Client: The chemical problem here is a mixed surface. A binder has to answer acidic side chains, cover aromatic and apolar patches, and satisfy exposed strand and loop backbone, all in one footprint. The target is the copper amine oxidase-like N-terminal domain-containing protein from Capsulimonas, and the starting binder is an antibody Fv.
Target sequence: MSYTLNGQAVALTEEPHEKDGVVYVPLKEVVTALGGTVTWDNETKTAAATIGQWTATFQMAENTADVNGTAVTYSAPSYVDNGELYVPVDFFQQAYGYKLAGSGTDVSLSV
Starting heavy-chain and light-chain sequences: VH: EVQLQQSGPELVKPGASVKMSCKASGYTFTSYDIHWVKQKPGQGLEWIGYIIPSSGSTKYNEKFKGKATLTSDKSSSTAYMELSSLASEDSAVYYCARRTDNYALAYWGQGTLVTVSA VL: NIMMTQSPSSLAVSAGEKVTMSCKSSQSLPKRGGRPGGVAWYQQKPGQSPKLLIYWASTRESGVPDRFTGSGSGTDFTLTISSVQAEDLAVYYCHQSNTGHTFGGGTKLEIK

Backbone model:
Amino acid sequence: MSYTLNGQAVALTEEPHEKDGVVYVPLKEVVTALGGTVTWDNETKTAAATIGQWTATFQMAENTADVNGTAVTYSAPSYVDNGELYVPVDFFQQAYGYKLAGSGTDVSLSV
Amino acid sequence: EVQLQQSGPELVKPGASVKMSCKASGYTFTSYDIHWVKQKPGQGLEWIGYIIPSSGSTKYNEKFKGKATLTSDKSSSTAYMELSSLASEDSAVYYCARRTDNYALAYWGQGTLVTVSA
Amino acid sequence: NIMMTQSPSSLAVSAGEKVTMSCKSSQSLPKRGGRPGGVAWYQQKPGQSPKLLIYWASTRESGVPDRFTGSGSGTDFTLTISSVQAEDLAVYYCHQSNTGHTFGGGTKLEIK
């Protein structure tokens, strides 16, 4: 399994995986590798993920996020596995506009 | 066919509140946010806010915080807007609209006319 | 807040003429996913709800005649009607959704 971010291989400790036909990636590791930050509010089950000028805010188990006042929709609900928050890989396309490539769990995100 | 059917016109007194409705059909109500837009007579369009029906989450134009309250009811596929402390500047047509997957407002209700009259 | 400034506020042309109207944003509207930002154009005929014409600055909505063309990027956006028809009598609004939601003040098109 591999991540490619802007054409360079990135080793992440959490692997992408498929669940119900959807490829999931670890939110915090991927956002961090893209130069962003993630915060989590456990009381409201709400994540905020910032990359550049874009902040995506969403609740767990939903497939819609607010990005700087615009609602965006991604392919499946987020969920927590082994203490890590996972999102569908198309979350990065919908929220931040990355191009998606790759097959199965070989994931590529580029500008 | 996606349709947004809004409630009828309202004639109200200053200081009162009004709650209007936007009933959606032809799609899965919880899949798309619903937006509200104000248009004073002979004037332009002004964005009020949106609601995400699946969670009830809202976002407001700062100008309308405290004026407008957005809610929805999943069981009836209906979005609501309540306007409080009505004044003459609140007299307008109010539209609901649904975005597409391309993030533009392609589906509009017919509008609800609110007239605030002493 | 991002302001959207439309010009002219109104114009009148003869049927068959070309019309160009401008929308300028107070901040650059960066691409999202390699697309122009969330700039859209709406037509509102007298007594009607707004109708979406253009999204992503330059993509026509389904069913919109090809005489309507959107263009521009960054801060400068343009709607062009290549051969104005009588039914094009309307007010035209630009709109951005990259950061919040802002409509322009509108351009009223009249047919002489």

Consultant: Structures and changes in binding alike are predictions, not measurements. Numbering runs sequentially along each chain. In the starting model, heavy-chain Tyr50 and Lys59 engage target Asp66, heavy-chain Tyr103 reaches target Val72 and Gln94, and light-chain CDR-L3 lines up along target Asn68 to Thr70. This design is the first parent.

Client: Take three substitutions together: heavy-chain Asp33 to Trp in CDR-H1, heavy-chain Tyr50 to Ala in CDR-H2, and light-chain Gly100 to Arg in CDR-L3. How does that mutant compare?

Consultant: It is predicted to weaken binding, so the parent stays. In the parent, Asp33 packs against target Ala71, Tyr50 hydrogen-bonds to target Asp66 and covers Thr70 and Ala71, and the backbone of Gly100 pairs with that of target Asn68. The mutant's model settles on no reliable arrangement, so its new contacts can't be read. Ala50 does lack the ring and hydroxyl of Tyr, but the blame can't be divided among the three.

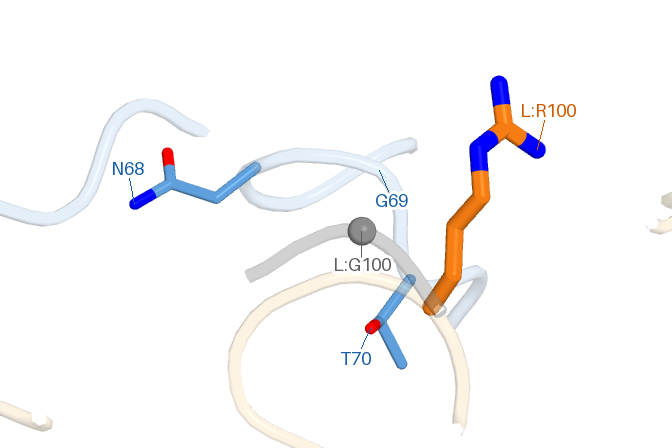
Light-chain Gly100 to Arg near target Asn68, Gly69 and Thr70, with the old side chain in gray, the new one in orange and target residues in blue. Only one of the repeated predictions is pictured each time, with dashes for its possible hydrogen bonds; the description keeps to bonds found in a majority of the models.

Client: Next, heavy-chain Tyr50 to Phe and Ser55 to Arg, both in CDR-H2, with heavy-chain Arg99 to Glu in CDR-H3.

Consultant: Predicted affinity falls, and the parent is unchanged. Before the change, Tyr50 bonds to target Asp66, Ser55 packs on target Glu62, and Arg99 hydrogen-bonds to target Thr73 and to the backbone of Ala71. Again the model gives no dependable interface. Phe50 keeps the ring but has no hydroxyl for Asp66, which may contribute; with three substitutions at once, that remains a guess.

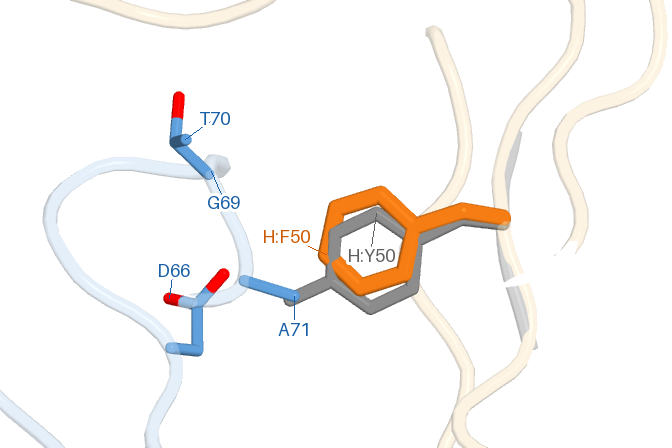
Heavy-chain Tyr50 to Phe near target Asp66, Gly69, Thr70 and Ala71, with the mutant laid onto the parent's pose.

Client: What about heavy-chain Ser31 to His in CDR-H1, Tyr50 to Ile in CDR-H2, and Tyr103 to Pro in CDR-H3?

Consultant: This mutant is expected to be a weaker binder, and the parent holds. Ser31 only grazes target Thr73, while Tyr50 and Tyr103 both combine packing with hydrogen bonds, to target Asp66 and Gln94 respectively. Ile and Pro offer neither an aromatic ring nor a hydroxyl, a plausible reason for the loss. The mutant's contacts are too uncertain to confirm it or to separate the three.

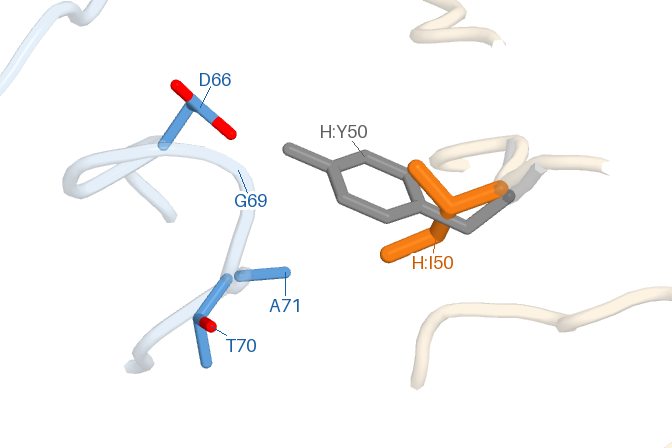
Heavy-chain Tyr50 to Ile near target Asp66, Gly69, Thr70 and Ala71, with the mutant laid onto the parent's pose.

Client: Now a single substitution, heavy-chain Ser57 to Lys in CDR-H2.

Consultant: It is predicted to strengthen binding, and Lys57 is carried into the new parent. Ser57 had little more than a glancing touch on target Gln59. Lys57 hydrogen-bonds to Gln59, packs against target Glu62 and forms a salt bridge with it. The likely reason is charge: a long, positive side chain suits an acidic neighbor. Light-chain Pro30 also gains packing on target Gln53.

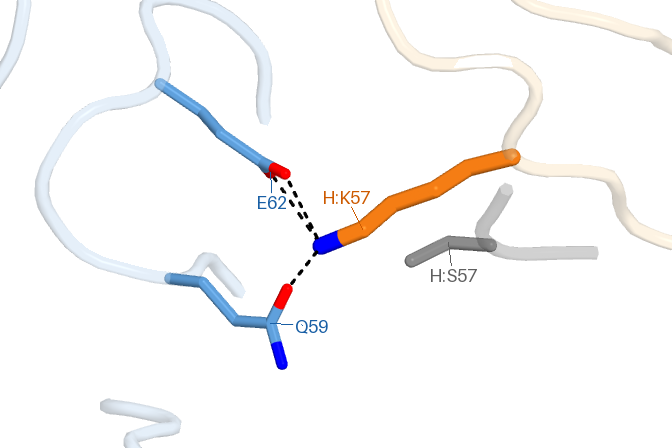
Heavy-chain Ser57 to Lys near target Gln59 and Glu62.

Client: Heavy-chain Ser54 to Arg sits in the same loop, CDR-H2. Does it behave the same way?

Consultant: Predicted affinity stays about level, so the parent is kept without it. Ser54 has no steady contact with the target, and Arg54 merely brushes target Asn63. Elsewhere, heavy-chain Tyr103 gains a hydrogen bond to the backbone of target Thr73 but loses packing on Thr70, and heavy-chain Arg99 loses its bond to the backbone of Ala71. A positive charge seems to add little here without a firm partner.

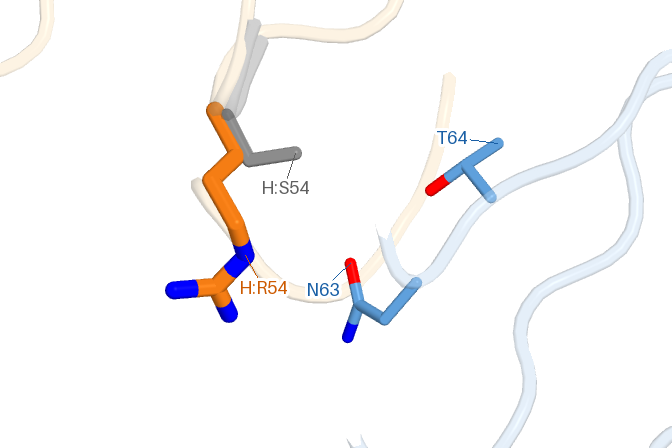
Heavy-chain Ser54 to Arg near target Asn63 and Thr64.

Client: Then heavy-chain Tyr103 to Arg, in CDR-H3.

Consultant: This one is predicted to weaken binding severely, and the parent stays. Tyr103 packs on target Thr70 and Val72 and hydrogen-bonds to target Gln94. With Arg103 no trustworthy interface emerges. Arg can still hydrogen-bond, so the probable loss is the aromatic ring against that patch. Tyr103 to Pro also removed the ring, though in a mutant with other changes.

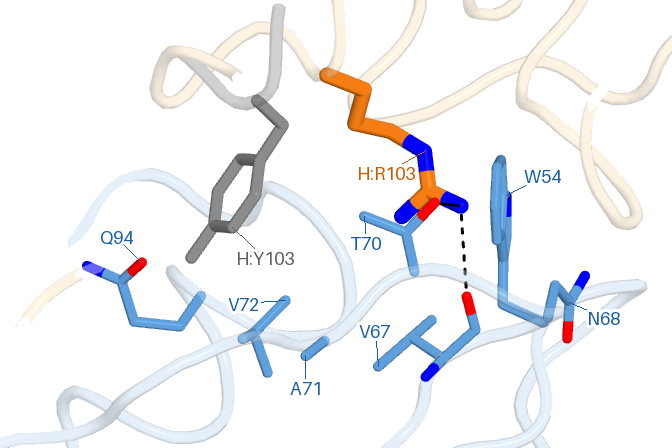
Heavy-chain Tyr103 to Arg near target Trp54, Val67, Asn68, Thr70, Ala71, Val72 and Gln94.

Client: And heavy-chain Arg99 to Lys, also in CDR-H3, which keeps the positive charge?

Consultant: Predicted affinity falls steeply, so Arg99 remains in the parent. It hydrogen-bonds to target Thr73 and to the backbone of target Ala71. The Lys99 model offers no interface solid enough to interpret. Since the charge is retained, charge alone evidently doesn't suffice; Arg's larger hydrogen-bonding group may matter.

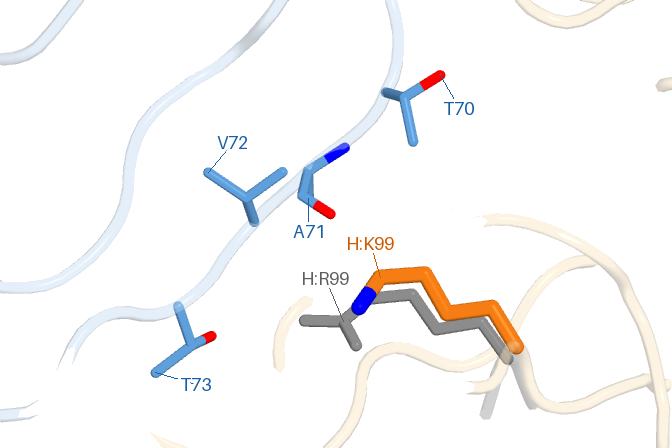
Heavy-chain Arg99 to Lys near target Thr70, Ala71, Val72 and Thr73.

Client: Turn to the light chain: Gly34 to Asn, in CDR-L1.

Consultant: The mutant is expected to be a stronger binder, and Asn34 joins Lys57 in the parent. Gly34 makes no lasting contact. Asn34 pairs backbone to backbone with target Gly97, while its side chain hydrogen-bonds to the backbone of Gly97 and Ser110 and packs on target Val111. A small polar side chain appears well matched to exposed backbone. Nearby, light-chain Arg32 adds packing on target Val67, and light-chain Arg35 bonds to the backbone of target Gln94.

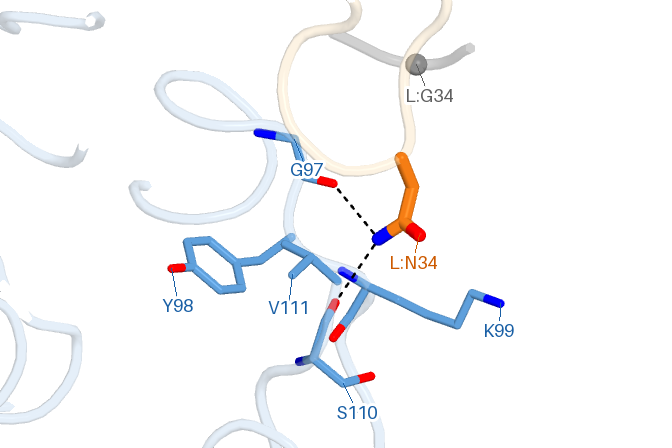
Light-chain Gly34 to Asn near target Gly97, Tyr98, Lys99, Ser110 and Val111, with the old binder laid onto the new pose.

Client: Light-chain Arg32 to His is also in CDR-L1. What does that do?

Consultant: It is predicted to weaken binding greatly, and the parent keeps Arg32. Arg32 packs on target Trp54, Val67 and Tyr96; His32 still packs on Trp54 and Tyr96 and adds Ile51, but loses Val67. Heavy-chain Tyr103 also loses its hydrogen bonds to target Gln94 and the Thr73 backbone, and heavy-chain Arg99 loses Thr73. His is shorter than Arg, which may be part of it, but the local contacts alone don't explain so large a drop.

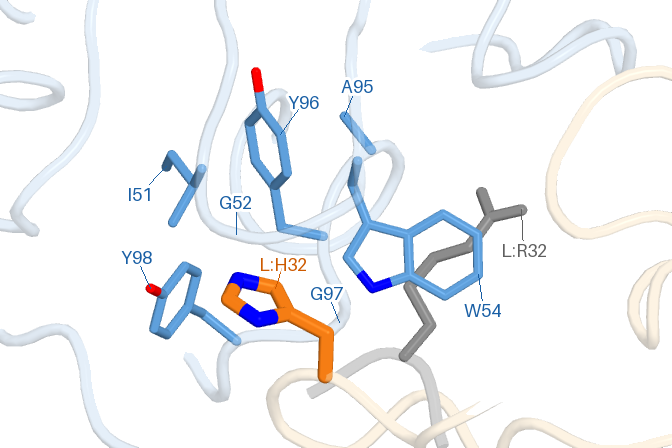
Light-chain Arg32 to His near target Ile51, Gly52, Trp54, Ala95, Tyr96, Gly97 and Tyr98.

Client: Consider three together: heavy-chain Ser55 to Asn in CDR-H2, light-chain Arg35 to Tyr in CDR-L1, and light-chain Asn98 to Phe in CDR-L3.

Consultant: The combination is expected to enhance affinity, and all three enter the parent. Ser55 barely meets target Glu62, whereas Asn55 hydrogen-bonds to Glu62 and Thr64. Arg35 had bonded to the backbone of target Gln94; Tyr35 bonds to that of Gln93 and packs on Gly97. Asn98 packed on target Trp54, and Phe98 covers Gln53 as well, with its own backbone bonding to Asn68. An aromatic ring plausibly suits Trp54, but the gain belongs to the set. It comes despite losses: Lys57 trades its salt bridge with Glu62 for packing, and Arg99 and Tyr103 on the heavy chain release Thr73.

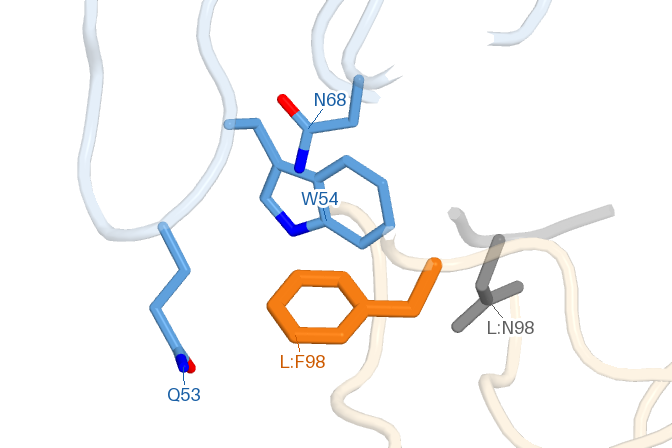
Light-chain Asn98 to Phe near target Gln53, Trp54 and Asn68.

Client: From that parent, light-chain Tyr35 to Phe, which removes only a hydroxyl.

Consultant: Binding is predicted to strengthen, and Phe35 replaces Tyr35 in the parent. The hydrogen bond to the backbone of target Gln93 disappears, while the packing on target Gly97 remains. Light-chain Arg32 gains a bond to the backbone of target Ala95, although light-chain His101 loses one to Thr70. The inference is that position 35 needs its ring more than its hydroxyl.

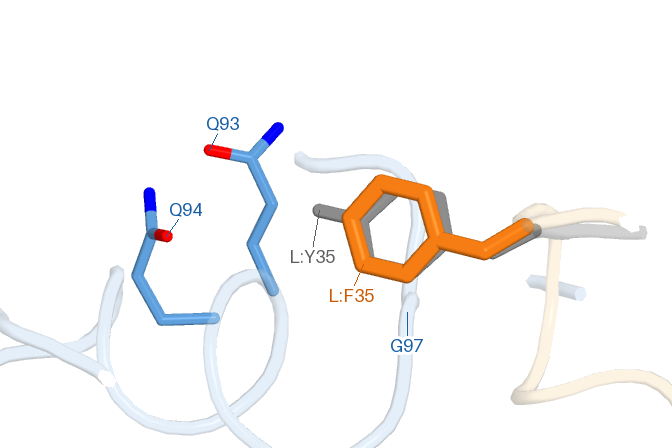
Light-chain Tyr35 to Phe near target Gln93, Gln94 and Gly97.

Client: If an aromatic side chain is present at light-chain 98, what about a larger one, Phe98 to Trp?

Consultant: Predicted affinity drops sharply; Phe98 stays in the parent. Trp98 still packs on target Trp54 but gives up Gln53 and the backbone hydrogen bond to Asn68. Light-chain Lys31 loses its backbone bond to Trp54 too, while light-chain Ser97 gains one to Thr70. The extra bulk of Trp is the likely problem.

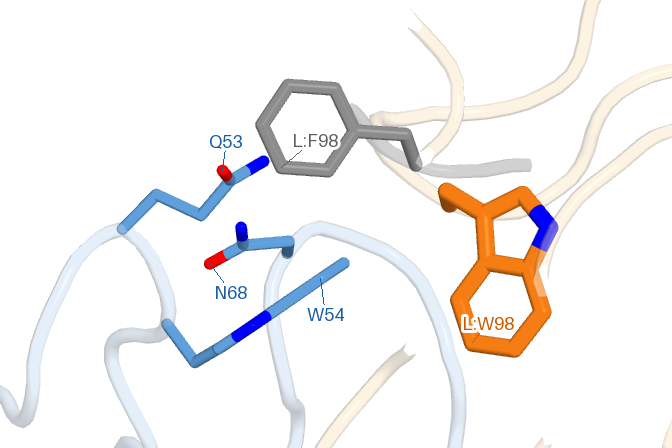
Light-chain Phe98 to Trp near target Gln53, Trp54 and Asn68.

Client: Another triple: heavy-chain Asp33 to Tyr in CDR-H1, heavy-chain Ile52 to Asn in CDR-H2, and light-chain Asn34 to Asp in CDR-L1.

Consultant: This mutant is expected to be a far weaker binder, so the parent doesn't change. It gives up Asp33 on target Ala71, Ile52 on target Thr64 and Ala71, and Asn34 with its bonds around target Gly97 and Ser110. No replacement contacts can be read with any assurance. Asn52 is more polar than Ile, and Asp34 brings a negative charge; either could hurt, but nothing here isolates them.

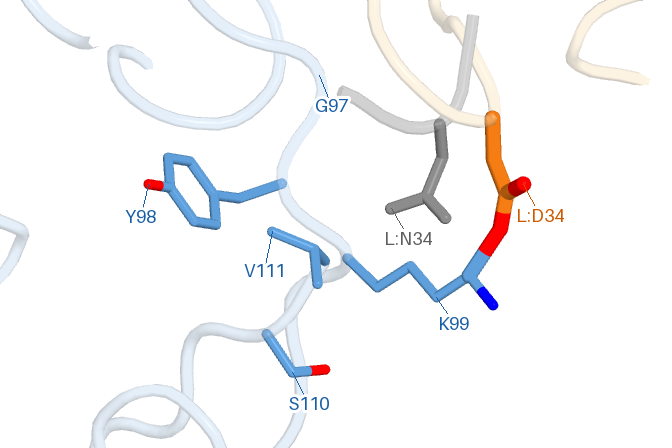
Light-chain Asn34 to Asp near target Gly97, Tyr98, Lys99, Ser110 and Val111.

Client: Back to light-chain position 32 in CDR-L1, now with Arg32 to Gly.

Consultant: The substitution is predicted to reduce affinity dramatically, and Arg32 is retained. In this parent, Arg32 packs on target Trp54 and Tyr96 and hydrogen-bonds to the backbone of Gln94 and Ala95. Gly32 has no side chain to do any of that. Neighboring Lys31, Gly33 and Asn34 each lose a hydrogen bond to the target as well, and new packing by Phe35 on Trp54 and Tyr96 doesn't make up for it.

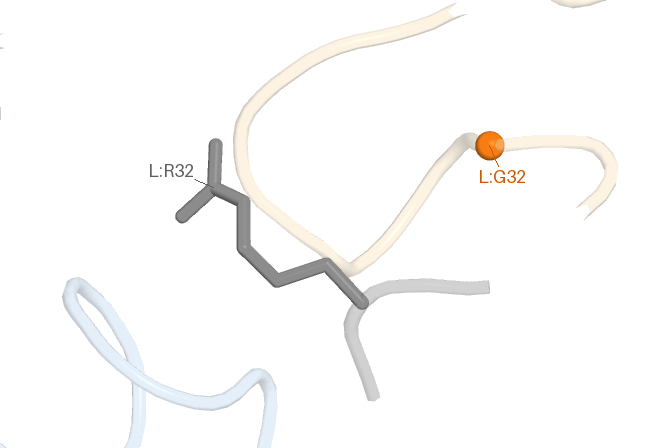
Light-chain Arg32 to Gly, with the old binder laid onto the new pose; no target residue is close enough to be drawn.

Client: And Arg32 to His again, this time in the current parent?

Consultant: Predicted affinity again falls by a wide margin, leaving the parent as it was. Here His32 has no steady contact at all, so Arg32's packing and backbone hydrogen bonds both vanish. Heavy-chain Tyr103 also loses target Val72 and Gln94. Phe35 and Pro30 on the light chain pick up packing on Trp54, without rescuing the result. The shorter His seems unable to stand in for Arg in either parent.

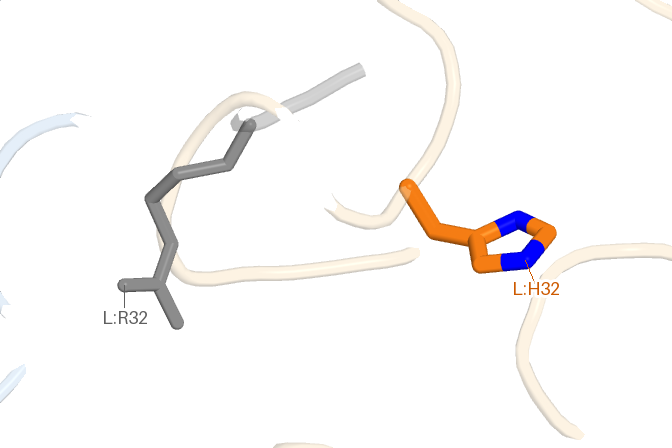
Light-chain Arg32 to His in the later parent, with the old binder laid onto the new pose; no target residue is close enough to be drawn.

Client: Light-chain Asn34 to Gln, in the same loop, keeps the amide but lengthens the side chain.

Consultant: It is predicted to weaken binding, and Asn34 stays. Gln34 keeps the backbone pairing with target Gly97 and packs on Gly97 and Lys99. It loses the side-chain hydrogen bonds to the backbone of Gly97 and Ser110, along with the packing on Val111. The amide is the same, so the added length is the likely fault.

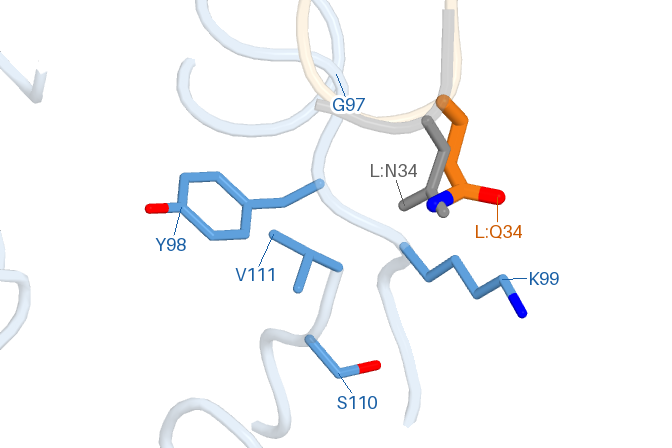
Light-chain Asn34 to Gln near target Gly97, Tyr98, Lys99, Ser110 and Val111.

Client: Which design do the predictions favor overall, and what does it carry?

Consultant: The parent reached with light-chain Tyr35 to Phe. Relative to the start it carries heavy-chain Asn55 and Lys57 and light-chain Asn34, Phe35 and Phe98. It is expected to be a far stronger binder than the starting design, though whether it binds in reality is unknown.
Final heavy-chain and light-chain sequences: VH: EVQLQQSGPELVKPGASVKMSCKASGYTFTSYDIHWVKQKPGQGLEWIGYIIPSNGKTKYNEKFKGKATLTSDKSSSTAYMELSSLASEDSAVYYCARRTDNYALAYWGQGTLVTVSA VL: NIMMTQSPSSLAVSAGEKVTMSCKSSQSLPKRGNFPGGVAWYQQKPGQSPKLLIYWASTRESGVPDRFTGSGSGTDFTLTISSVQAEDLAVYYCHQSFTGHTFGGGTKLEIK

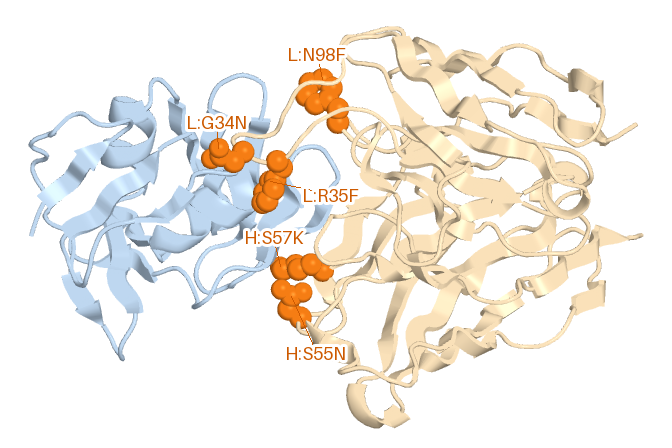
The whole final complex, with the target in pale blue, the binder in pale orange, and side chains that differ from the start as orange spheres.

Client: So what does this target want from a binder?

Consultant: On the light chain, the predictions favor Arg at 32, against target Trp54, Tyr96 and nearby backbone; His and Gly both fail there. They favor Asn at 34, since Gly makes less contact and Gln is too long. Position 35 favors Phe over Tyr. At 98, Phe is preferred to Trp, while its advantage over Asn was seen only alongside other changes.

On the heavy chain, a long positive side chain at 57 suits target Gln59 and Glu62, but the same idea at 54 gains nothing. Tyr103 should keep its aromatic ring. Arg99 shouldn't become Lys, although that test came in an earlier parent and the final model shows no steady target contact for Arg99. Asn55 looks useful, but its share of the gain is unproven.

Keep heavy-chain Tyr50, Asp33 and Ile52 and light-chain Gly100 more cautiously: every mutant that altered them did worse, but always with several substitutions at once. Above all, avoid adding bulk or charge without a matching partner on the target, and avoid trading away side chains that hold its exposed backbone.